# Editing a helical minibinder against Ubc7/UbcP3

The target, the ubiquitin conjugating enzyme Ubc7/UbcP3: MYRKSNSAALKRLMTEYKELTINAPEGITAGPISEDNFFEWEALIAGPDGTPYEGGIFSATITFPKDYPLNPPEMRFTCPIFHPNGEDPNMYESSSERWSPVQSVEKILLSVISMIAEPNDESGANIDACKLWREDRDAFNRIVRENVCKTLDL

The starting binder, 65 residues long: SSERQKQFLNTILKFLEKMFRILEEEAEEDDDDDDDEDEDDQEEIKEFIELIREILEIVRKRLKQ

In silico complex, binder last:
Amino acid sequence: MYRKSNSAALKRLMTEYKELTINAPEGITAGPISEDNFFEWEALIAGPDGTPYEGGIFSATITFPKDYPLNPPEMRFTCPIFHPNGEDPNMYESSSERWSPVQSVEKILLSVISMIAEPNDESGANIDACKLWREDRDAFNRIVRENVCKTLDL
Amino acid sequence: SSERQKQFLNTILKFLEKMFRILEEEAEEDDDDDDDEDEDDQEEIKEFIELIREILEIVRKRLKQ
């Protein structure tokens, strides 16, 4: 439903969708999941090459606030993923980059790819994943690869 | 996946078609019923309609591929 108070946020999201459709970054597909609510999207993210996530396709929802881009969206994986930061709704923020309105969905998704490859174990929401990442990298990698096979029905 | 991409495209297509109809009705109602409408509101509606047209063209082209 169109509301005038939401029109700036909706225009911004439509503009970002247009740019993503024209110039899709490698390994990323994203778009709305409801014909009645353009403020909720799904993203499909390919696991980064050279990591145990390679070969996986990771789905997430992105929920935008009505005053987007003044406030950031929330992002949640909807697939099984074993990752220190995988349960953090602000997983795309780093300690050196806070949200600002000049950022974009594309920037968020590229930041998530970077975070998948290089976990931030100082603030990990998944305690078990953080411990293995620090203390037993081989066990961490084995669990990640097993989960990738599950997402591919192997 | 190709199927998920088609689902995204069909979803945005239906959303934009609904929004286009709503905004066209808003523009017609303002012309017929109100002579003292705000120029900023009319320009905003026109800009929105044009953005929707641009996206519709892209989406329809992609669905044909």
């Amino acid at each position: 439903m169109y509301r005038k108070s939401n029109s700036a946020a909706l225009k911004r999201l439509m503009t970002e969708y247009k740019e993503l459709t024209i110039n899709a970054p490698e390994g990323i597909t994203a778009g709305p999941i409801s014909e009645d609510n353009f403020f909720e999207w799904e993203a499909l993210i390919a696991g980064p090459d050279g990591t145990p996530y390679e070969g996986g396709i990771f789905s997430a929802t992105i929920t935008f606030p009505k005053d987007y881009p003044l406030n950031p969206p929330e992002m949640r994986f909807t697939c099984p993923i074993f990752h220190p930061n995988g349960e953090d709704p602000n997983m795309y923020e780093s300690s050196s980059e806070r949200w600002s309105p000049v950022q974009s969905v594309e920037k968020i998704l590229l930041s998530v790819i970077s975070m998948i490859a290089e976990p931030n174990d100082e603030s990990g929401a998944n305690i078990d994943a953080c411990k293995l990442w620090r203390e037993d990298r081989d066990a961490f990698n084995r669990i990640v690869r097993e989960n990738v096979c599950k997402t591919l029905d192997l | 996946s190709s199927e998920r991409q088609k689902q995204f495209l069909n979803t945005i297509l239906k959303f934009l078609e609904k929004m286009f109809r709503i905004l066209e009705e808003e523009a017609e109602e303002d012309d017929d019923d109100d002579d003292d409408e705000d120029e900023d509101d009319q320009e905003e509606i026109k800009e929105f309609i044009e953005l929707i047209r641009e996206i519709l063209e892209i989406v329809r082209k992609r669905l044909k591929q």

The site combines a target helix, running through Ser7, Met14 and Ile22, with nearby strands and an acidic loop carrying Glu35 and Asp36. Binder helix 1 mainly covers the strands and loop, while helix 2 follows the target helix. All structures and binding effects here are computed, and none has been checked by experiment.

## The target helix and the neighbouring strands

Step 1 makes Ile58Tyr and Arg62Ser in the binder, and predicted affinity decreases. The tyrosine keeps isoleucine's contact with target Ile22 but trades target Lys18 for Thr21. Serine gives up both the packing and the backbone hydrogen bond that Arg62 makes with target Thr21. That lost reach may be the cost, though the edits are not separated. The start remains the running best.

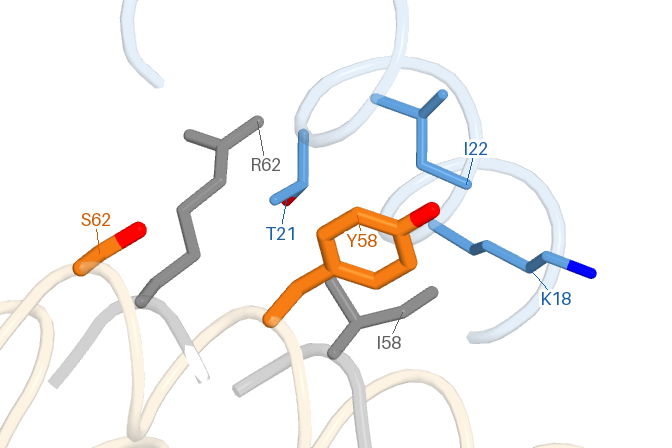
Ile58Tyr and Arg62Ser beside target Lys18, Thr21 and Ile22, with old side chains gray, new ones orange and target residues blue. Here and below, any dashes link polar atoms that lie close in one sampled model; the text counts only contacts that most of the models share.

Step 2 combines Thr11Lys, Lys18Asn and Glu44Trp, for a large predicted loss. Originally, binder Thr11 rests against target Pro32 and Ser34, binder Lys18 pairs with target Glu35 and Asp36, and binder Glu44 hydrogen-bonds to target Ser7. The variant cannot be placed reliably, so disruption of these contacts is only a plausible cause.

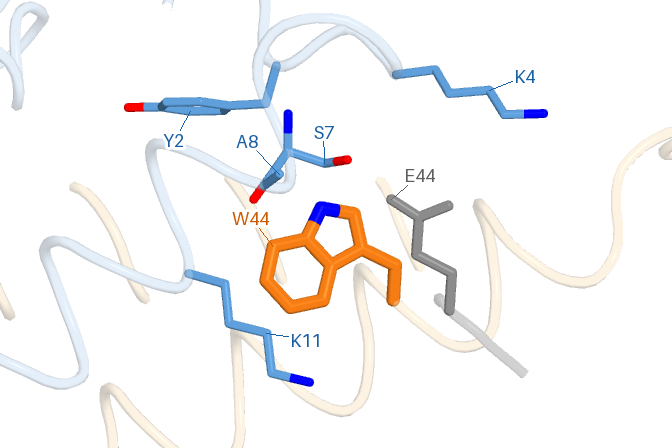
Glu44Trp near target Tyr2, Lys4, Ser7 and Lys11.

Step 3 is Phe8Met alone, and the modelled interaction gets stronger. Methionine keeps the ring's contacts with target Thr29, Ala30, Gly31 and Glu42 and also reaches Leu44. A flexible hydrophobic chain probably follows this strand surface better than a rigid ring. Elsewhere, binder Lys14 gains a salt bridge to target Glu35, and binder Ile52 meets target Met14. Met8 is carried forward.

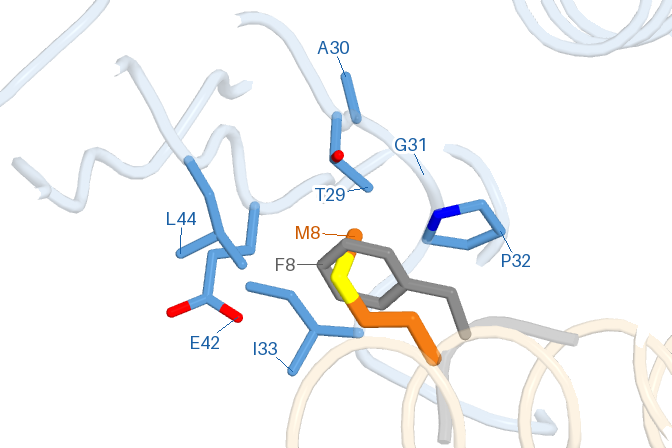
Phe8Met against target Thr29, Ala30, Gly31, Glu42 and Leu44.

Step 4, Lys64Ala, leaves predicted affinity about the same. Neither side chain makes a lasting target contact from this end of helix 2, and the running best keeps its lysine.

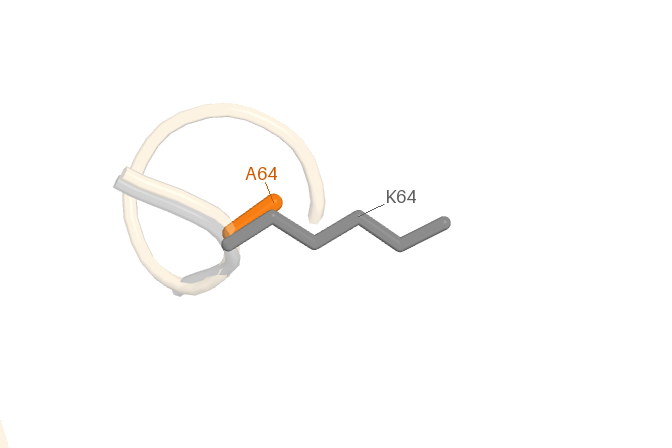
Lys64Ala, with no target residue close enough to draw.

## The acidic loop and the hydrophobic centre

Step 5 brings Lys14Arg, Phe15Leu and Ile58Val, and predicted affinity increases. Arginine stays against target Glu35, though without lysine's salt bridge in this model. Leucine keeps target Glu35 and Phe38, leaves Met14 and Asp36, and picks up Pro32. Valine touches target Thr21 as well as Ile22. Binder Met19 now reaches target Leu10 and Met14, suggesting that the smaller side chains let their neighbours settle in. All three edits join the running best, with the credit undivided.

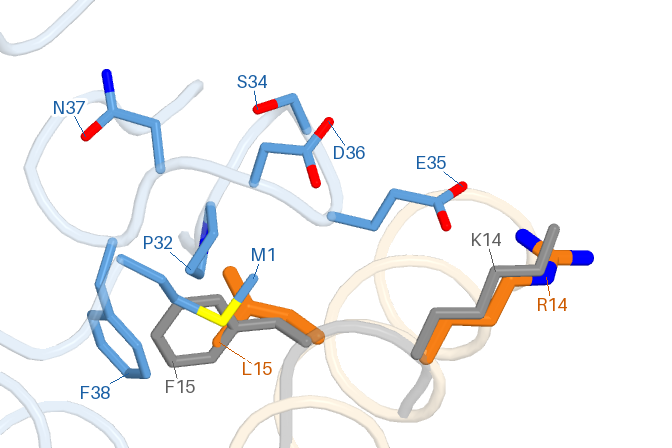
Phe15Leu and Lys14Arg beside target Pro32, Glu35, Asp36 and Phe38.

In step 6, Ile52Arg, Val58Ile and Val59Glu make the modelled interaction much weaker. No dependable binding arrangement emerges. Position 58 merely regains its earlier residue, so suspicion falls on the new charges: they replace binder Ile52, which touches target Met14, and binder Val59, which touches target Tyr17. Burying a charge without a partner is generally costly.

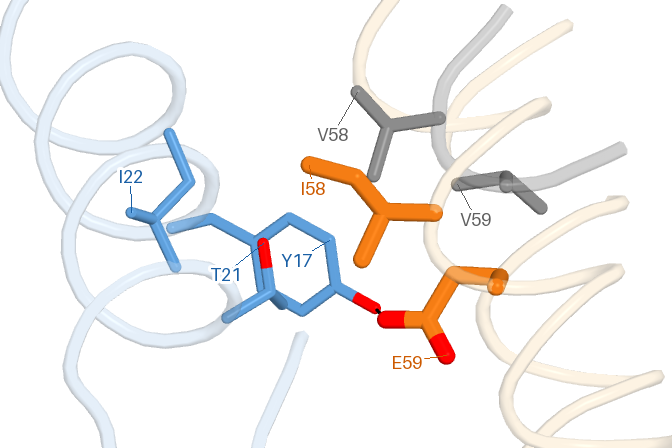
Val58Ile and Val59Glu near target Tyr17, Thr21 and Ile22.

Step 7 pairs Met8Phe with Phe48Trp, and predicted affinity decreases sharply. Phenylalanine at 8 loses target Gly31 and Leu44. Tryptophan at 48 holds target Ser7, Leu10, Lys11 and Met14 but loses Tyr2. Binder Met19 also parts from target Met1 and Leu10, and the salt bridge from binder Asp41 to target Lys4 disappears. Step 3 suggests that the reversal at 8 contributes, leaving tryptophan's share uncertain.

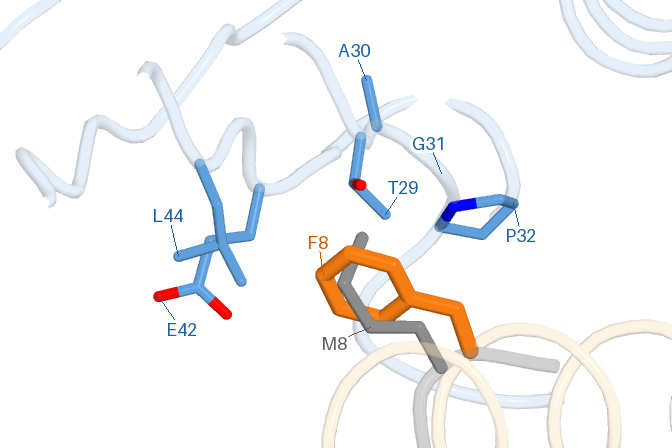
Met8Phe beside target Thr29, Gly31, Glu42 and Leu44.

Step 8 introduces Met19Ala, Glu47Lys and Glu54Lys, with a large predicted loss. In the running best, Met19 lies against target Met1, Leu10 and Met14, while the glutamates pair with target Lys11 and Lys18 respectively. The variant's placement is unreliable, but it presumably suffers from removing hydrophobic bulk while setting lysines opposite lysines.

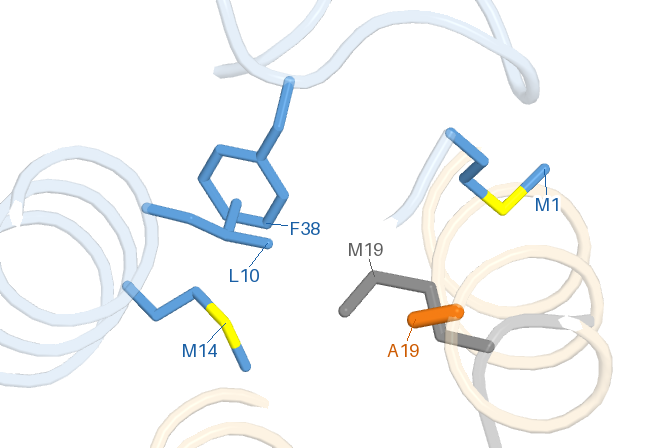
Met19Ala laid onto the earlier design's pose, with target Met1, Leu10, Met14 and Phe38.

With Glu44Val, Ile55Asp and Val59Tyr in step 9, the modelled interaction gets far weaker. The binder sits differently: position 44 trades its hydrogen bond to target Ser7 for packing against Leu10, Lys11 and Met14. Where isoleucine covers target Met14, Tyr17 and Lys18, aspartate hydrogen-bonds to Tyr17 and touches Thr21. Position 59 leaves target Tyr17 and only grazes Thr29. These new contacts probably reflect displacement, perhaps driven by the charge at 55.

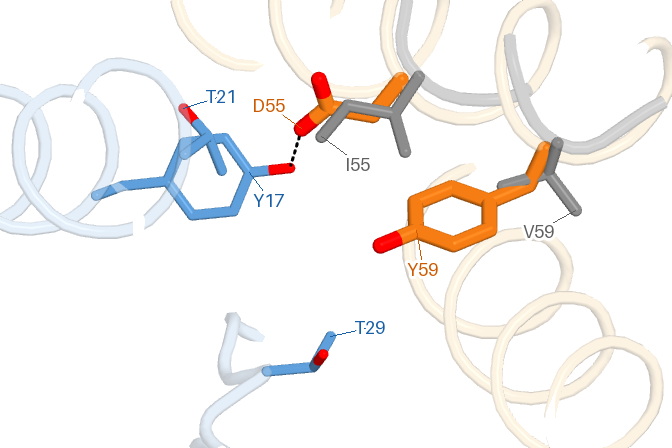
Ile55Asp and Val59Tyr near target Tyr17, Thr21 and Thr29, with the old binder laid onto the new pose.

## The polar edges

Step 10, Lys18His with Arg62Met, gives a predicted loss. Histidine drops the salt bridges to target Glu35 and Asp36 and only brushes Met1. Being shorter and mostly neutral, it is a poor substitute for lysine beside acids. Methionine still touches target Thr21 but cannot donate arginine's hydrogen bond to the backbone. Either missing polar interaction could explain the result.

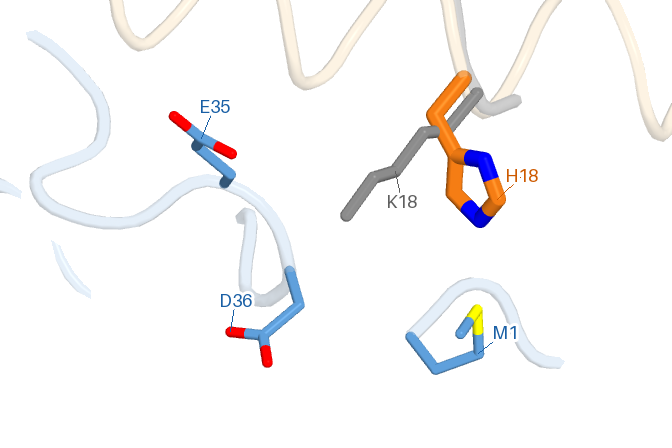
Binder Lys18His beside target Met1, Glu35 and Asp36.

Step 11 makes Glu44Ala, Glu47Ile and Glu54Gln, and predicted affinity decreases greatly. The edits remove the acidic partners of target Ser7, Lys11 and Lys18, and the model offers no trustworthy placement. Taken with step 8, this suggests that helix 2 needs negative charge along this edge, although no single glutamate is isolated.

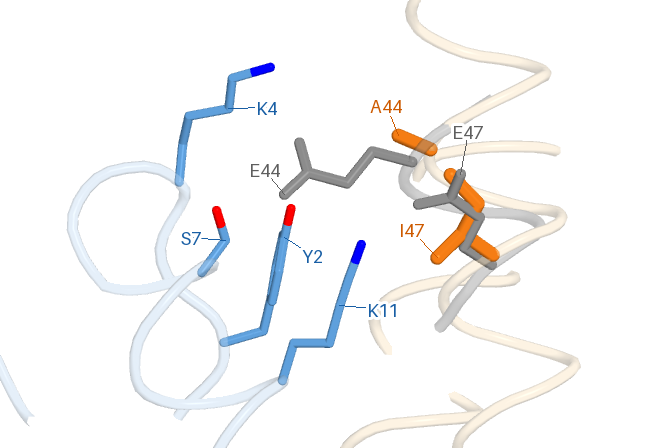
Glu44Ala and Glu47Ile laid onto the earlier design's pose, near target Tyr2, Lys4, Ser7 and Lys11.

Gln5His, Met8Gln and Arg62Phe, in step 12, produce a large predicted loss. Beforehand, binder Gln5 touches target Thr29, binder Met8 covers the strands, and binder Arg62 bonds to the backbone of target Thr21. The new contacts are too uncertain to read. A polar amide at 8 and a ring with no hydrogen-bond donor at 62 are both reasonable suspects.

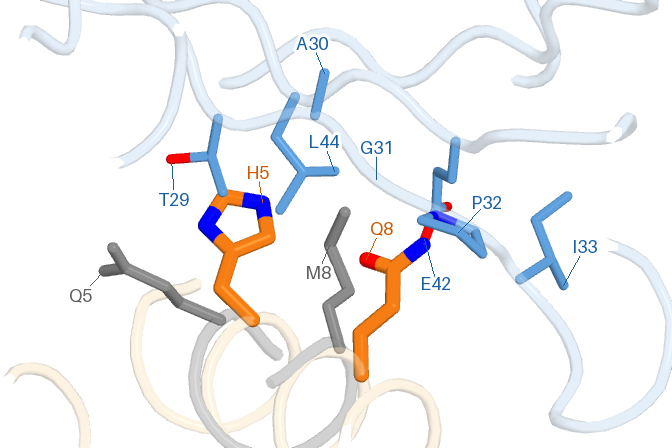
Met8Gln and Gln5His laid onto the earlier design's pose, near target Thr29, Gly31, Glu42 and Leu44.

## Around target Met14 and the N-terminus

Step 13 makes Ser1Asp and Ile55Gly, and the modelled interaction gets much weaker. Position 1 only skims the target with either residue. Glycine, however, reduces isoleucine's packing against target Met14, Tyr17 and Lys18 to a faint touch on Met14, and binder Met19 loses target Leu10 and Met14. Glycine is the likelier cause, since it leaves a gap and tends to destabilize helices.

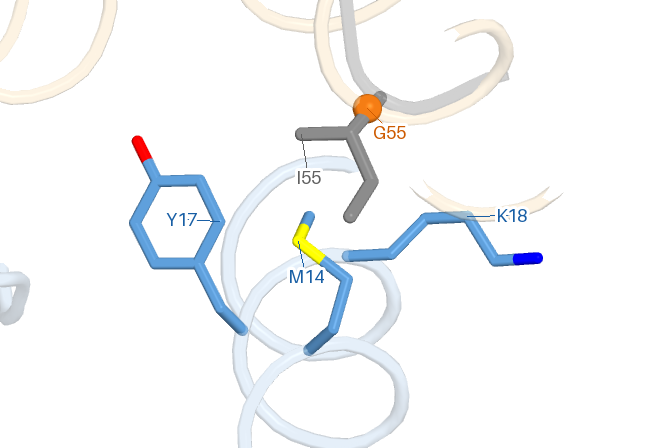
Ile55Gly opposite target Met14, Tyr17 and Lys18.

Step 14 makes Met19Leu and Ile22Glu, for a predicted gain. Leucine keeps target Met1 and Met14 and exchanges Leu10 for Tyr2. Isoleucine at 22 has no regular target partner, whereas glutamate lies against target Met1 and hydrogen-bonds to the backbone of Met1 and Tyr2. Binder Glu44 gains a hydrogen bond to that tyrosine too. A carboxylate suits exposed backbone NH groups, so securing the target's N-terminus may explain the gain, though leucine could contribute. Both edits enter the running best.

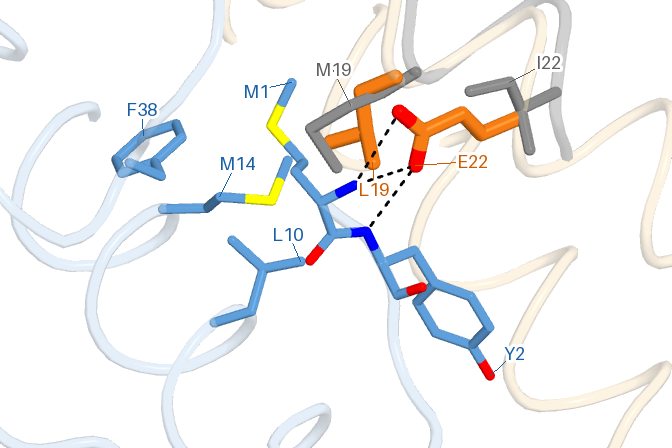
Met19Leu and Ile22Glu beside target Met1, Tyr2, Leu10 and Met14.

After Ile52Thr and Ile55Met in step 15, predicted affinity is essentially unchanged. Position 52 has only marginal contact with target Met14 either way. Methionine at 55 preserves target Met14, Tyr17 and Lys18 and adds Phe38, but binder Leu19 and Glu26 lose target Tyr2, and binder Val59 loses target Tyr17. The changes may cancel, and neither edit is kept.

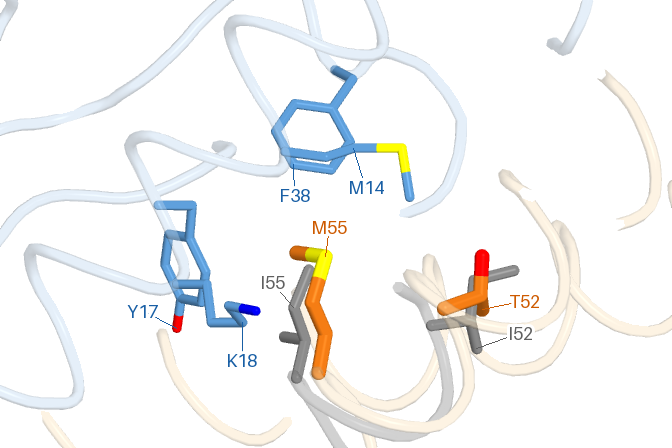
Ile55Met and Ile52Thr near target Met14, Tyr17, Lys18 and Phe38.

Step 16, Ile12Thr with Phe48Met, brings no clear predicted gain or loss. Threonine stays against target Tyr17 and Pro32, giving up Phe38 while adding a hydrogen bond to Tyr17. Methionine retains target Tyr2, Leu10, Lys11 and Met14, missing only Ser7, so an aromatic ring at 48 seems dispensable. The running best stays as it is.

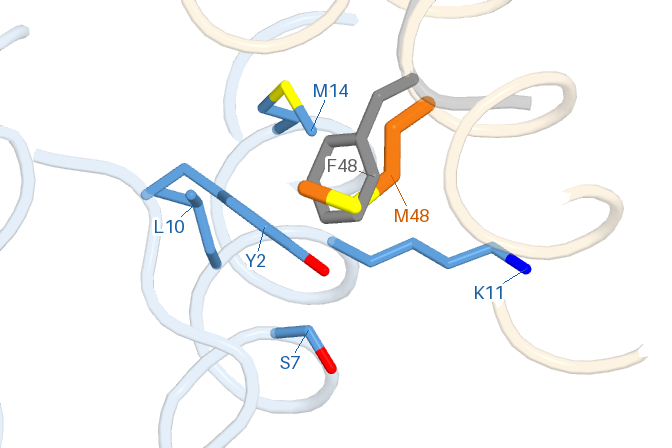
Phe48Met among target Tyr2, Ser7, Leu10, Lys11 and Met14.

## Along both binder helices

Step 17 is Glu3Arg, and the modelled interaction holds about level. Neither residue engages the target consistently, which probably explains why reversing the charge matters so little. The edit is not carried forward.

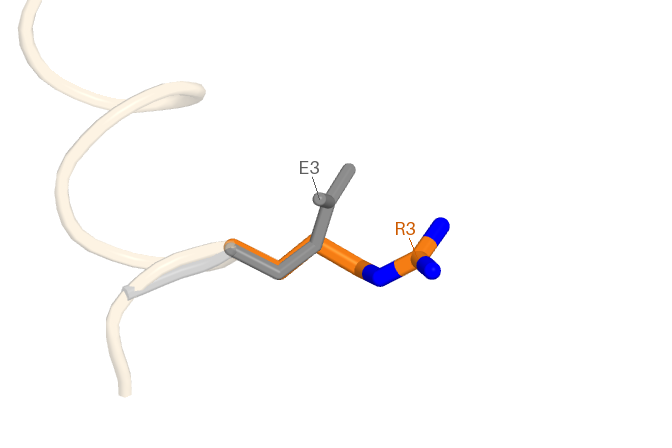
Glu3Arg, with no target residue near enough to show.

Step 18 combines Met8Tyr, Leu19Arg and Ile45Leu, and predicted affinity decreases steeply. The variant has no well-defined position on the target. It returns a ring to the strand-facing position 8 and puts a charge where leucine meets target Met1, Tyr2 and Met14. Both seem likelier causes than the mild change at 45, where isoleucine hardly reaches target Tyr2.

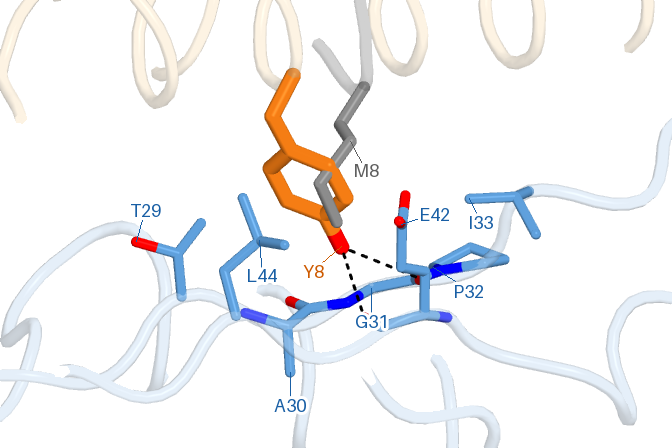
Met8Tyr near target Thr29, Gly31, Glu42 and Leu44.

Step 19 makes Glu44Pro and Phe48Glu, and the modelled interaction gets weaker. Proline loses the hydrogen bonds to target Tyr2 and Ser7 and may distort the helix. Glutamate at 48 hydrogen-bonds to target Ser7 but abandons the ring's broad packing, including Leu10 and Met14. Binder Glu22 also loses its bonds to the target's N-terminal backbone. The new hydrogen bond apparently cannot compensate, and the edits are dropped.

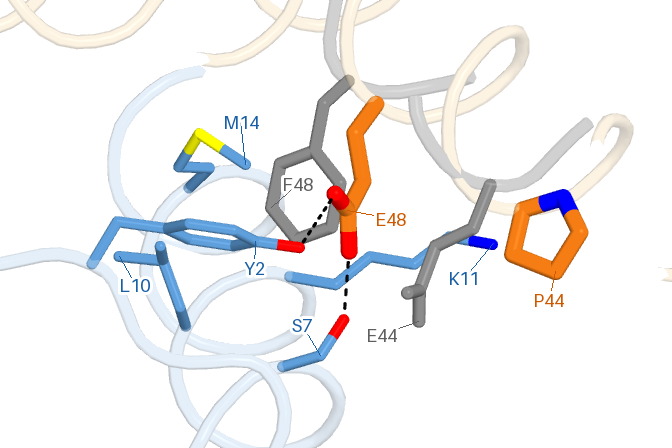
Phe48Glu and Glu44Pro beside target Tyr2, Ser7, Leu10, Lys11 and Met14.

## The whole interface

The overall best is the design from step 14: SSERQKQMLNTILRLLEKLFRELEEEAEEDDDDDDDEDEDDQEEIKEFIELIREILEVVRKRLKQ

It carries Phe8Met, Lys14Arg, Phe15Leu, Met19Leu, Ile22Glu and Ile58Val. Together they give a large predicted gain over the start, with a confidently modelled interface.

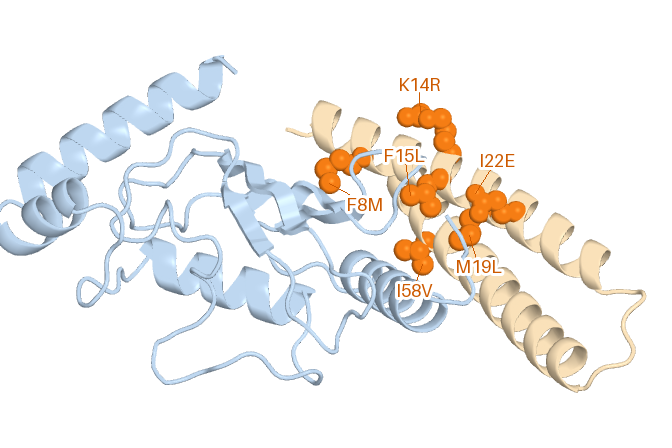
The final complex, with the target pale blue, the binder pale orange and side chains that differ from the start as orange spheres.

The predictions favor a hydrophobic centre, with binder Leu19, Phe48, Leu51 and Ile55 around target Met14, and binder Ile12 and Leu15 against target Pro32 and Phe38. Methionine appears tolerated at 48 and 55. On the target strands, flexible methionine at binder position 8 is preferred to phenylalanine, the only gain traced to a single edit. Compact valines at 58 and 59 suit the surface around target Tyr17, Thr21 and Ile22.

Around that centre, the models favor matched charges and hydrogen bonds. Basic binder residues at 14 and 18 face the target's acidic loop, while acidic ones at 41, 47 and 54 pair with target Lys4, Lys11 and Lys18. Binder Glu22 and Glu44 hold the target's N-terminal region, and binder Arg62 reaches the backbone of target Thr21.

What to avoid is inferred mostly from combined edits. The predictions disfavor rings at binder position 8, charges at 19, 48, 52, 55 or 59, very small residues at 19 or 55, and removal of the polar partners at 18, 44, 47, 54 and 62. Edits at 3 and 64, away from the target, make little predicted difference.